Scientist: A phenylalanine, flanked by a tryptophan and a histidine, marks this site on the target, FMN-dependent NADPH-azoreductase from Lactobacillaceae.

The target sequence: MKNIGIIIGSNRPNRISFDIATWVQKNLISSQFQTNLIDLAKVNLPWLAEPEIPAKGHYTLETTQKWRDLINQYDGFIIVYPQYNWGYPAILKNALDSLYSEWQGKPISTVVFGSHGGFQADIALSLVLQGLHMNKLPINLSISINDDMFSNHSFINIDDALAKYRPDVQQLGVCFENVLNNELL

The starting minibinder: MSKKQRKRVRKARRKLKKVIRELGKEGALGTRQLLEEVDNFGDWAIDERPSEATIQLLAALIVADFERHNPRAARRLAKYFRAYAKALAER

A model of the two together, with the target as the first chain:
């Protein structure tokens, strides 16, 4: 059974990335892979402090080694994250920066959200993923959010708010199935 | 934004979205997200009024990302995206 890690790429209080990630997981239809949430707020990875660059693969800190071992359990990833200042959150960049070869070649899709769908952050993260030599899939989500969707920092009804994106999540599931089957070759 | 500029932007957006839908029918990948990005990109440019250089740069990067999986389709897309970005940059 193939494993896809859904990385929750933010850690601030009242973040909606967790809610969106669970919605993605719920709507990701497959009998060929399973998904697990990887909540960076709970992983609590310290700022990168390895003495050598990650490209050398010589990780000395236990926290880095545990992160490596966790990432090595996955065949692919989905990153769910907010757009912050036309970019992505610092916690997400740190998690990506802390490893190198462990990312290489793995299929990945992104689910960014923001007031204009987060397209600038999508561009910025795409460059990072290219630098890590990941296989960014052609199916990704740019979710536009607005104040009408929320009450007291929570979605009033996330299924209604994100309904127009459900076909994209379903297509992403098919895309992952195709890529993961071909990877066995 | 002037009435004349709004008309030019609307026309360019409509043409671009039509080409994207045609590319999707021809088998191009990721066109659903790209249709959303066209609206988001345009609304952003209208709301934030960034420099022409920034608008053109981000338009080119959107096309480059699409090209990764759709190299032939990206050539047709680039022409229409540039026209759209130009319309958005004019005042």
């Amino acid at each position: 059974m193939k494993n896809i890690g859904i990385i929750i790429g933010s850690n601030r209080p009242n973040r909606i990335s967790f809610d969106i990630a669970t919605w993605v997981q719920k709507n990701l239809i497959s009998s060929q892979f399973q998904t697990n949430l990887i909540d960076l707020a709970k992983v609590n990875l310290p700022w990168l402090a390895e003495p050598e660059i990650p490209a050398k693969g010589h990780y000395t800190l236990e926290t880095t080694q545990k992160w490596r071992d966790l990432i090595n359990q996955y065949d692919g990833f989905i990153i769910v994250y907010p757009q912050y200042n036309w970019g992505y959150p610092a916690i997400l960049k740190n998690a990506l920066d802390s490893l190198y070869s462990e990312w290489q070649g793995k299929p990945i899709s992104t689910v960014v959200f923001g007031s204009h769908g987060g397209f600038q952050a999508d561009i910025a993260l795409s460059l990072v993923l290219q630098g890590l030599h990941m296989n960014k899939l052609p199916i990704n989500l740019s979710i536009s959010i607005n104040d009408d969707m929320f009450s007291n920092h929570s979605f009033i009804n996330i299924d209604d708010a994100l309904a127009k994106y459900r076909p994209d999540v379903q297509q992403l599931g098919v895309c992952f199935e195709n890529v993961l089957n071909n990877e066995l070759l | 934004m002037s009435k004349k500029q709004r008309k030019r932007v609307r026309k360019a957006r409509r043409k671009l979205k039509k080409v994207i839908r045609e590319l999707g029918k021809e088998g191009a990948l990721g066109t659903r997200q790209l249709l959303e990005e066209v609206d988001n990109f345009g609304d952003w440019a209208i709301d934030e009024r960034p420099s022409e250089a920034t608008i053109q740069l981000l338009a080119a990067l959107i096309v480059a990302d699409f090209e990764r999986h759709n190299p032939r389709a990206a050539r047709r897309l680039a022409k229409y995206f540039r026209a759209y970005a130009k319309a958005l940059a004019e005042r």

Colleague: Every structure and outcome here comes from computational prediction, with nothing measured in a lab. W86 and residues numbered above 100 are the target's; the others we name are the binder's.

Scientist: Binder E36 forms a salt bridge with target K164, while D65 pairs with K136 and hydrogen-bonds to S126 beside acidic D122. Are E36V and D65N likely to reinforce the interaction?

Colleague: Yes, it is predicted to be reinforced, and this mutant becomes the parent sequence. Both new residues make only glancing contacts, but Q33 gains hydrogen bonds to D168 and Q171. Easing repulsion with D122 may outweigh the lost salt bridges.

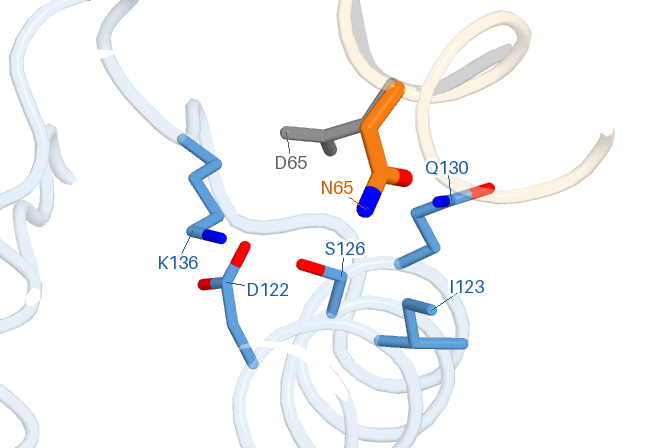
D65N near D122, S126 and K136, with the old side chain gray, the new orange and target residues blue. Here and below, any dashes link polar atoms that lie close in one sampled model; the text counts only contacts that most of the models share.

Scientist: F41 and L58 both rest on F119. Rate F41L with L58W: helps, hurts, or neutral?

Colleague: Hurts badly, by prediction. L41 keeps F119, and W58 spreads across W86, F119, Q120 and I123, but R32 loses its contacts. The bulky tryptophan may displace the binder.

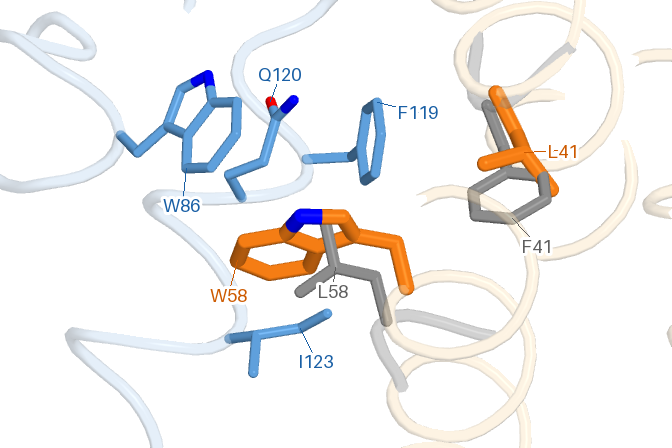
L58W and F41L beside target W86, F119, Q120 and I123.

Scientist: L29 contacts P138, V36 grazes S142, and L61 meets I123. Would you keep or drop L29P, V36R and L61G?

Colleague: Keep them as the parent sequence; predicted binding improves. P29 retains P138, and G61 hardly reaches I123. R36 lies against Y165 and forms a salt bridge with D168, a plausible contribution, though no mutation is isolated.

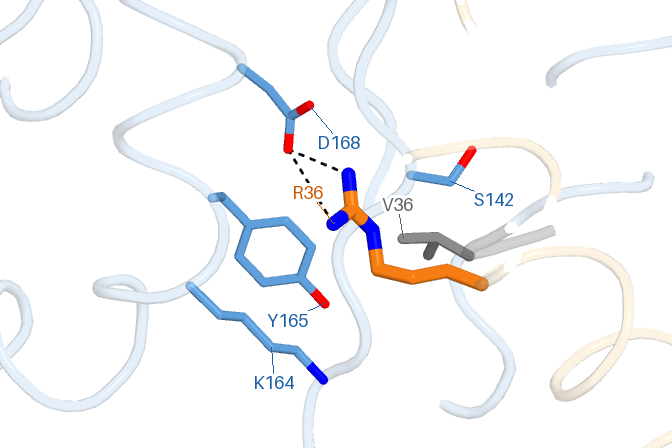
V36R among target S142, K164, Y165 and D168.

Scientist: A28 has no lasting contact, T54 skims W86, and G61 skims I123. Should A28G, T54V and G61L reinforce the interaction?

Colleague: No, it is predicted to be severely undermined. V54 and L61 settle against W86 and I123, but Q33 and N40 lose hydrogen bonds to the target backbone. Added bulk on helix 3 may unseat helix 2.

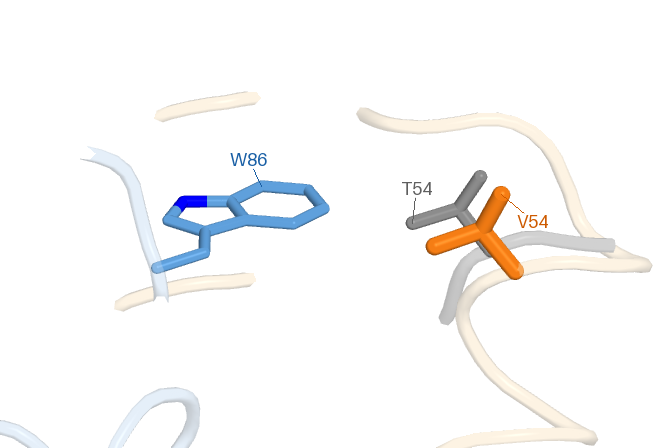
T54V beside target W86.

Scientist: N40 hydrogen-bonds to S144 and the H116 backbone, and F41 touches F119. How do you rate N40H with F41V?

Colleague: Neutral in the prediction, so the parent sequence stands. H40 keeps both bonds and packs more widely, while V41 still reaches F119. The larger residue may compensate for the smaller.

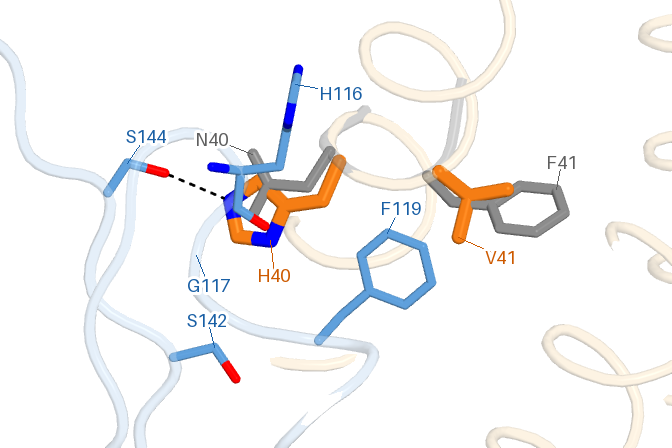
N40H and F41V near target H116, F119 and S144.

Scientist: P29 touches P138, R32 pairs with D168, and Q33 contacts L141 and S142. Keep or drop P29L, R32N and Q33H?

Colleague: Either way; modelled binding hardly shifts, and the parent sequence stays. L29 holds P138, and H33 hydrogen-bonds to D122 and the N140 backbone, perhaps offsetting the lost salt bridge.

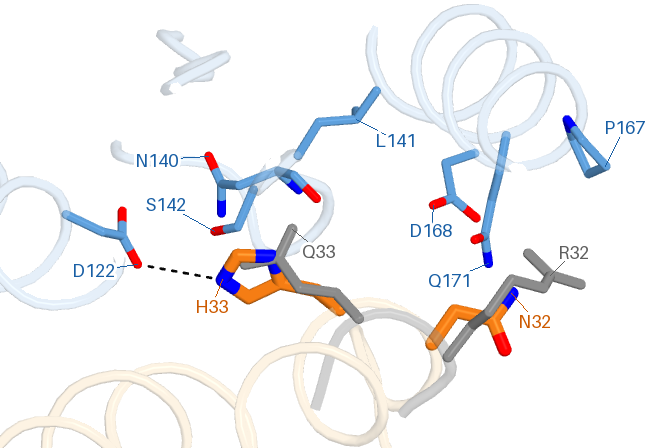
Q33H and R32N near target D122, N140 and D168.

Scientist: Q33 and H69 bond to the backbone at S142 and K136, respectively, and G61 borders I123. Are Q33T, G61Y and H69I likely to strengthen things?

Colleague: No, expected binding falls sharply. No reliable placement emerges, so there are no new contacts to explain it. Isoleucine cannot make histidine's hydrogen bond, and tyrosine might crowd I123.

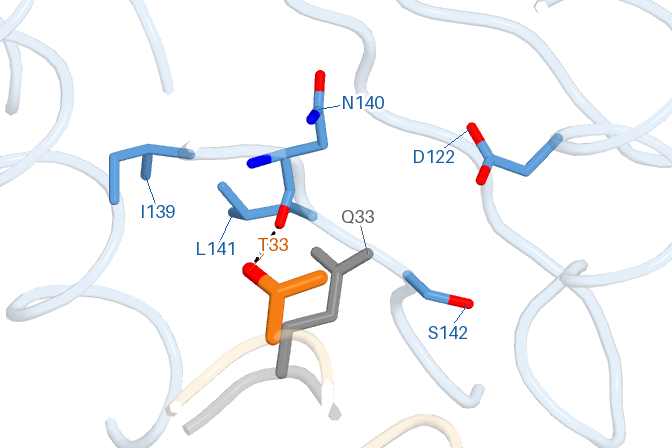
Q33T with target N140, L141 and S142.

Scientist: K18 has no stable partner, and D43 just brushes H116. Do K18R and D43E help, hurt, or neither?

Colleague: Neither, as modelled. R18 stays off the target and E43 remains marginal, as seems reasonable for peripheral swaps that preserve charge.

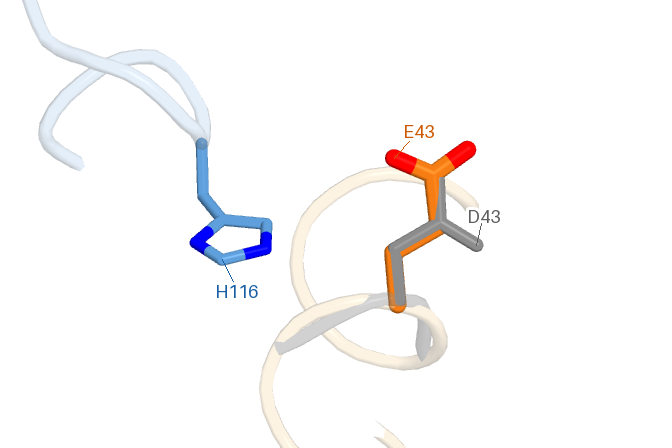
D43E beside target H116.

Scientist: R32 pairs with D168, L58 covers F119 and I123, and N65 now hydrogen-bonds to D122 and S126. Would you keep R32M, L58R and N65Y?

Colleague: Drop them; predicted binding suffers. Y65 bonds to D122, K136 and N140, but M32 cannot form the salt bridge, and R58 moves to Q120. Those losses may outweigh the tyrosine's gains.

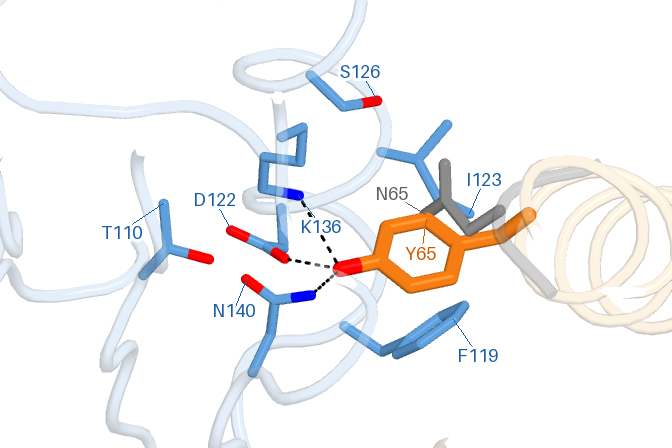
N65Y among target F119, D122, K136 and N140.

Scientist: N40 bonds to H116 and S144, and L58 lies on F119 and I123. Are N40D and L58F likely to reinforce the interaction?

Colleague: No, the prediction leaves it as is. D40 loses both hydrogen bonds, while F58 adds W86 and Q120, possibly an even trade.

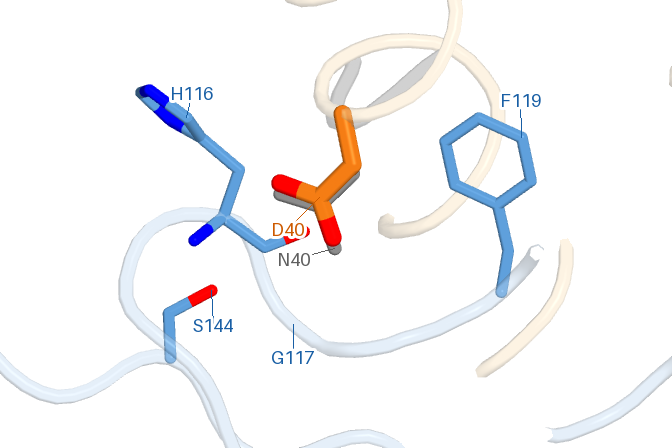
N40D near target H116, F119 and S144.

Scientist: E37 bonds to S142 near the like-charged D122, and N40 holds H116 and S144. Your rating for E37I with N40K?

Colleague: Predicted neutral. I37 makes little contact, and K40 bonds to Y165 and the S142 backbone. Reduced repulsion and new bonds may balance the bonds lost.

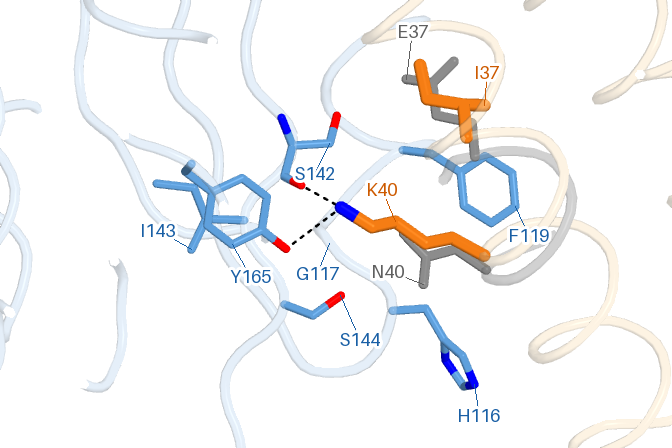
N40K and E37I near target H116, F119, S142 and Y165.

Scientist: R32 pairs with D168, Q33 bonds to the S142 backbone, and D47 bonds to H116. Keep or drop R32K, Q33N and D47N?

Colleague: Drop them; computed binding weakens. N33 still bonds to the backbone, but K32 loses the salt bridge, and both N47 and W44 leave H116. Even conservative swaps seem able to spoil the fit.

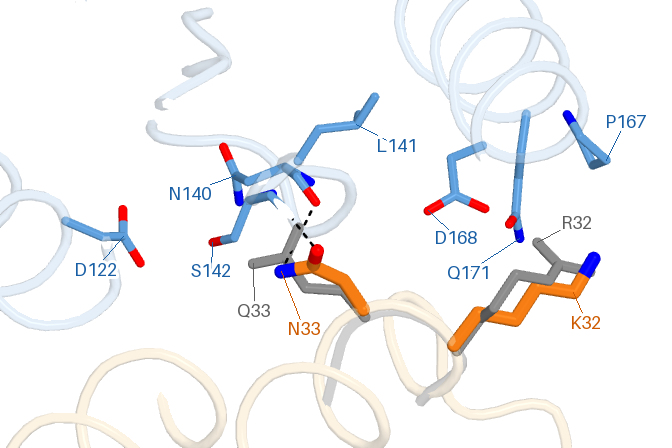
Q33N and R32K near target N140, S142 and D168.

Scientist: E37 bonds to S142, L58 meets F119 and I123, and H69 lies along K136 to P138. Should E37D, L58K and H69N reinforce the interaction?

Colleague: No, it is expected to stay much the same. D37 only grazes S142, but K58 retains I123, and N69 keeps P138 and the K136 backbone bond, which may suffice.

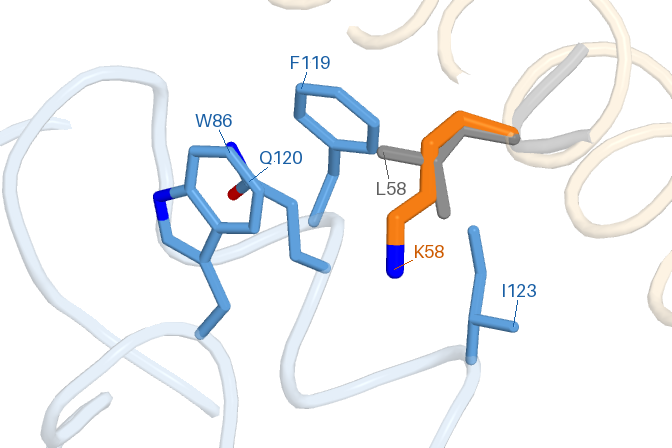
L58K beside target F119, Q120 and I123.

Scientist: W44 nestles among W86, H116, F119 and Q120, T54 skims W86, and L58 contacts F119 and I123. How do W44I, T54M and L58K rate?

Colleague: They hurt greatly in the prediction. The binder shifts, M54 and K58 meet F119 and I123, K58 pairs with D122, and I44 keeps only F119. Since the previous mutant tolerates L58K, losing the broad tryptophan ring is my suspect, though T54M could contribute.

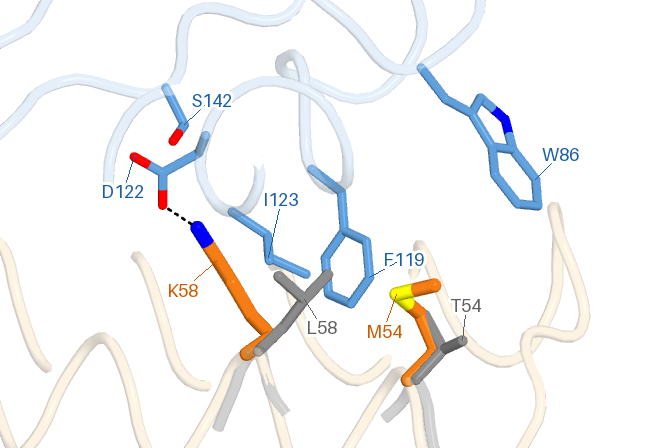
L58K and T54M near target F119, D122 and I123, with the old binder laid onto the new pose.

Scientist: N40 bonds to H116 and S144, G61 borders I123, and N65 bonds to D122 and S126. Would you keep N40Q, G61L and N65D?

Colleague: Drop them; modelled binding declines. Q40 bonds to S142 and S144, and L61 contacts I123 while L58 loses it. D65 puts a negative charge back beside D122, so repulsion and crowding are both plausible.

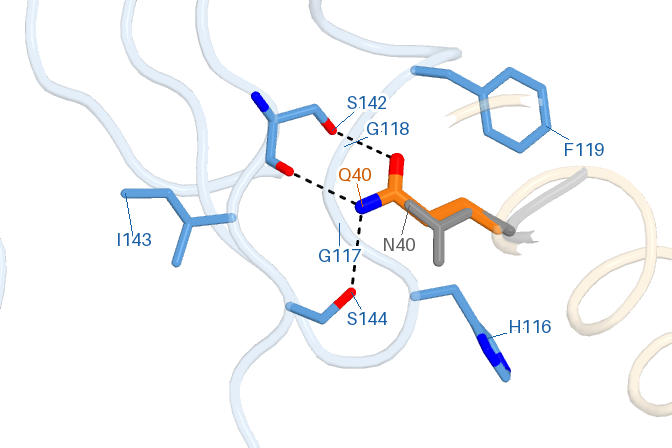
N40Q near target H116, G117, S142 and S144.

Scientist: P29 rests on P138, Q33 on L141 and S142, and F41 on F119. Are P29L, Q33Y and F41R likely to reinforce the interaction?

Colleague: No, it is predicted to be heavily undermined, with no dependable arrangement to inspect. Tyrosine might crowd the target's strand, or arginine might bury a charge against F119.

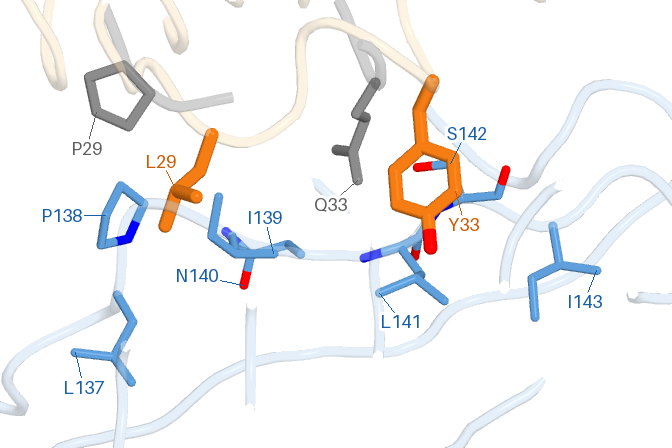
Q33Y and P29L near target P138 to S142, with the mutant laid onto the earlier design's pose.

Scientist: K4 and L77 lack consistent target contacts, and E37 bonds to S142 close to D122. Rate K4E, E37K and L77V.

Colleague: They help predicted binding, giving a new parent sequence. E4 and V77 stay off the target, while K37 forms a salt bridge with D122. Turning repulsion into attraction is the likeliest reason, though the three mutations come together.

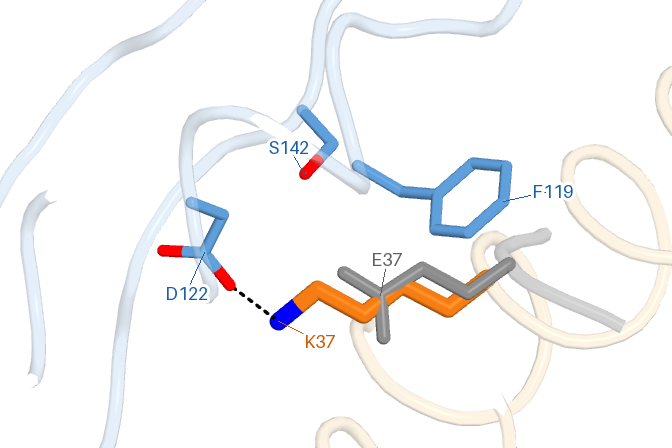
E37K near target F119, D122 and S142.

Scientist: Which design is best overall, and what does this target want?

Colleague: That last mutant, predicted to bind far better than the start. It carries K4E, L29P, E36R, E37K, L61G, D65N and L77V.

Its sequence: MSKEQRKRVRKARRKLKKVIRELGKEGAPGTRQLLRKVDNFGDWAIDERPSEATIQLLAAGIVANFERHNPRAARRVAKYFRAYAKALAER

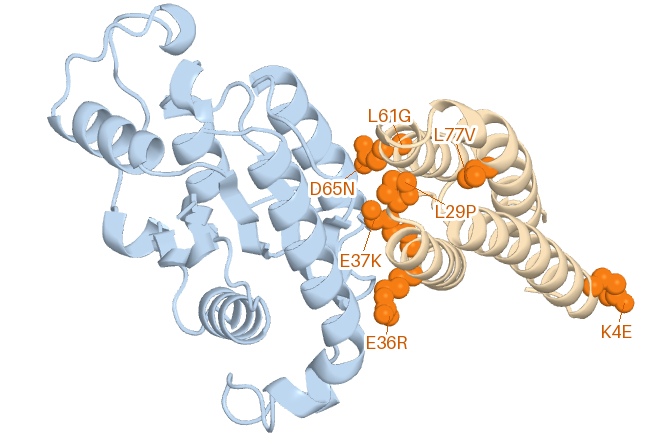
The final complex, with the target pale blue, the binder pale orange and side chains that differ from the start as orange spheres.

The predictions favor a hydrophobic center on target F119, built from binder W44, F41, L58 and I62, with the tryptophan also reaching W86 and H116. Around it they favor hydrogen-bonding side chains: Q33 toward D168 and Q171, D47 toward H116, and H69 toward the K136 backbone. Position 40 accepts several polar residues.

They also favor complementing the target's acids, with R36 facing D168, and K37 and neutral N65 near D122. Judging from combined mutations, they discourage acids beside D122, bulk at 61, a smaller residue at 44, tryptophan at 58, and perhaps charge at 41. Extra packing tends not to pay when it costs contacts elsewhere.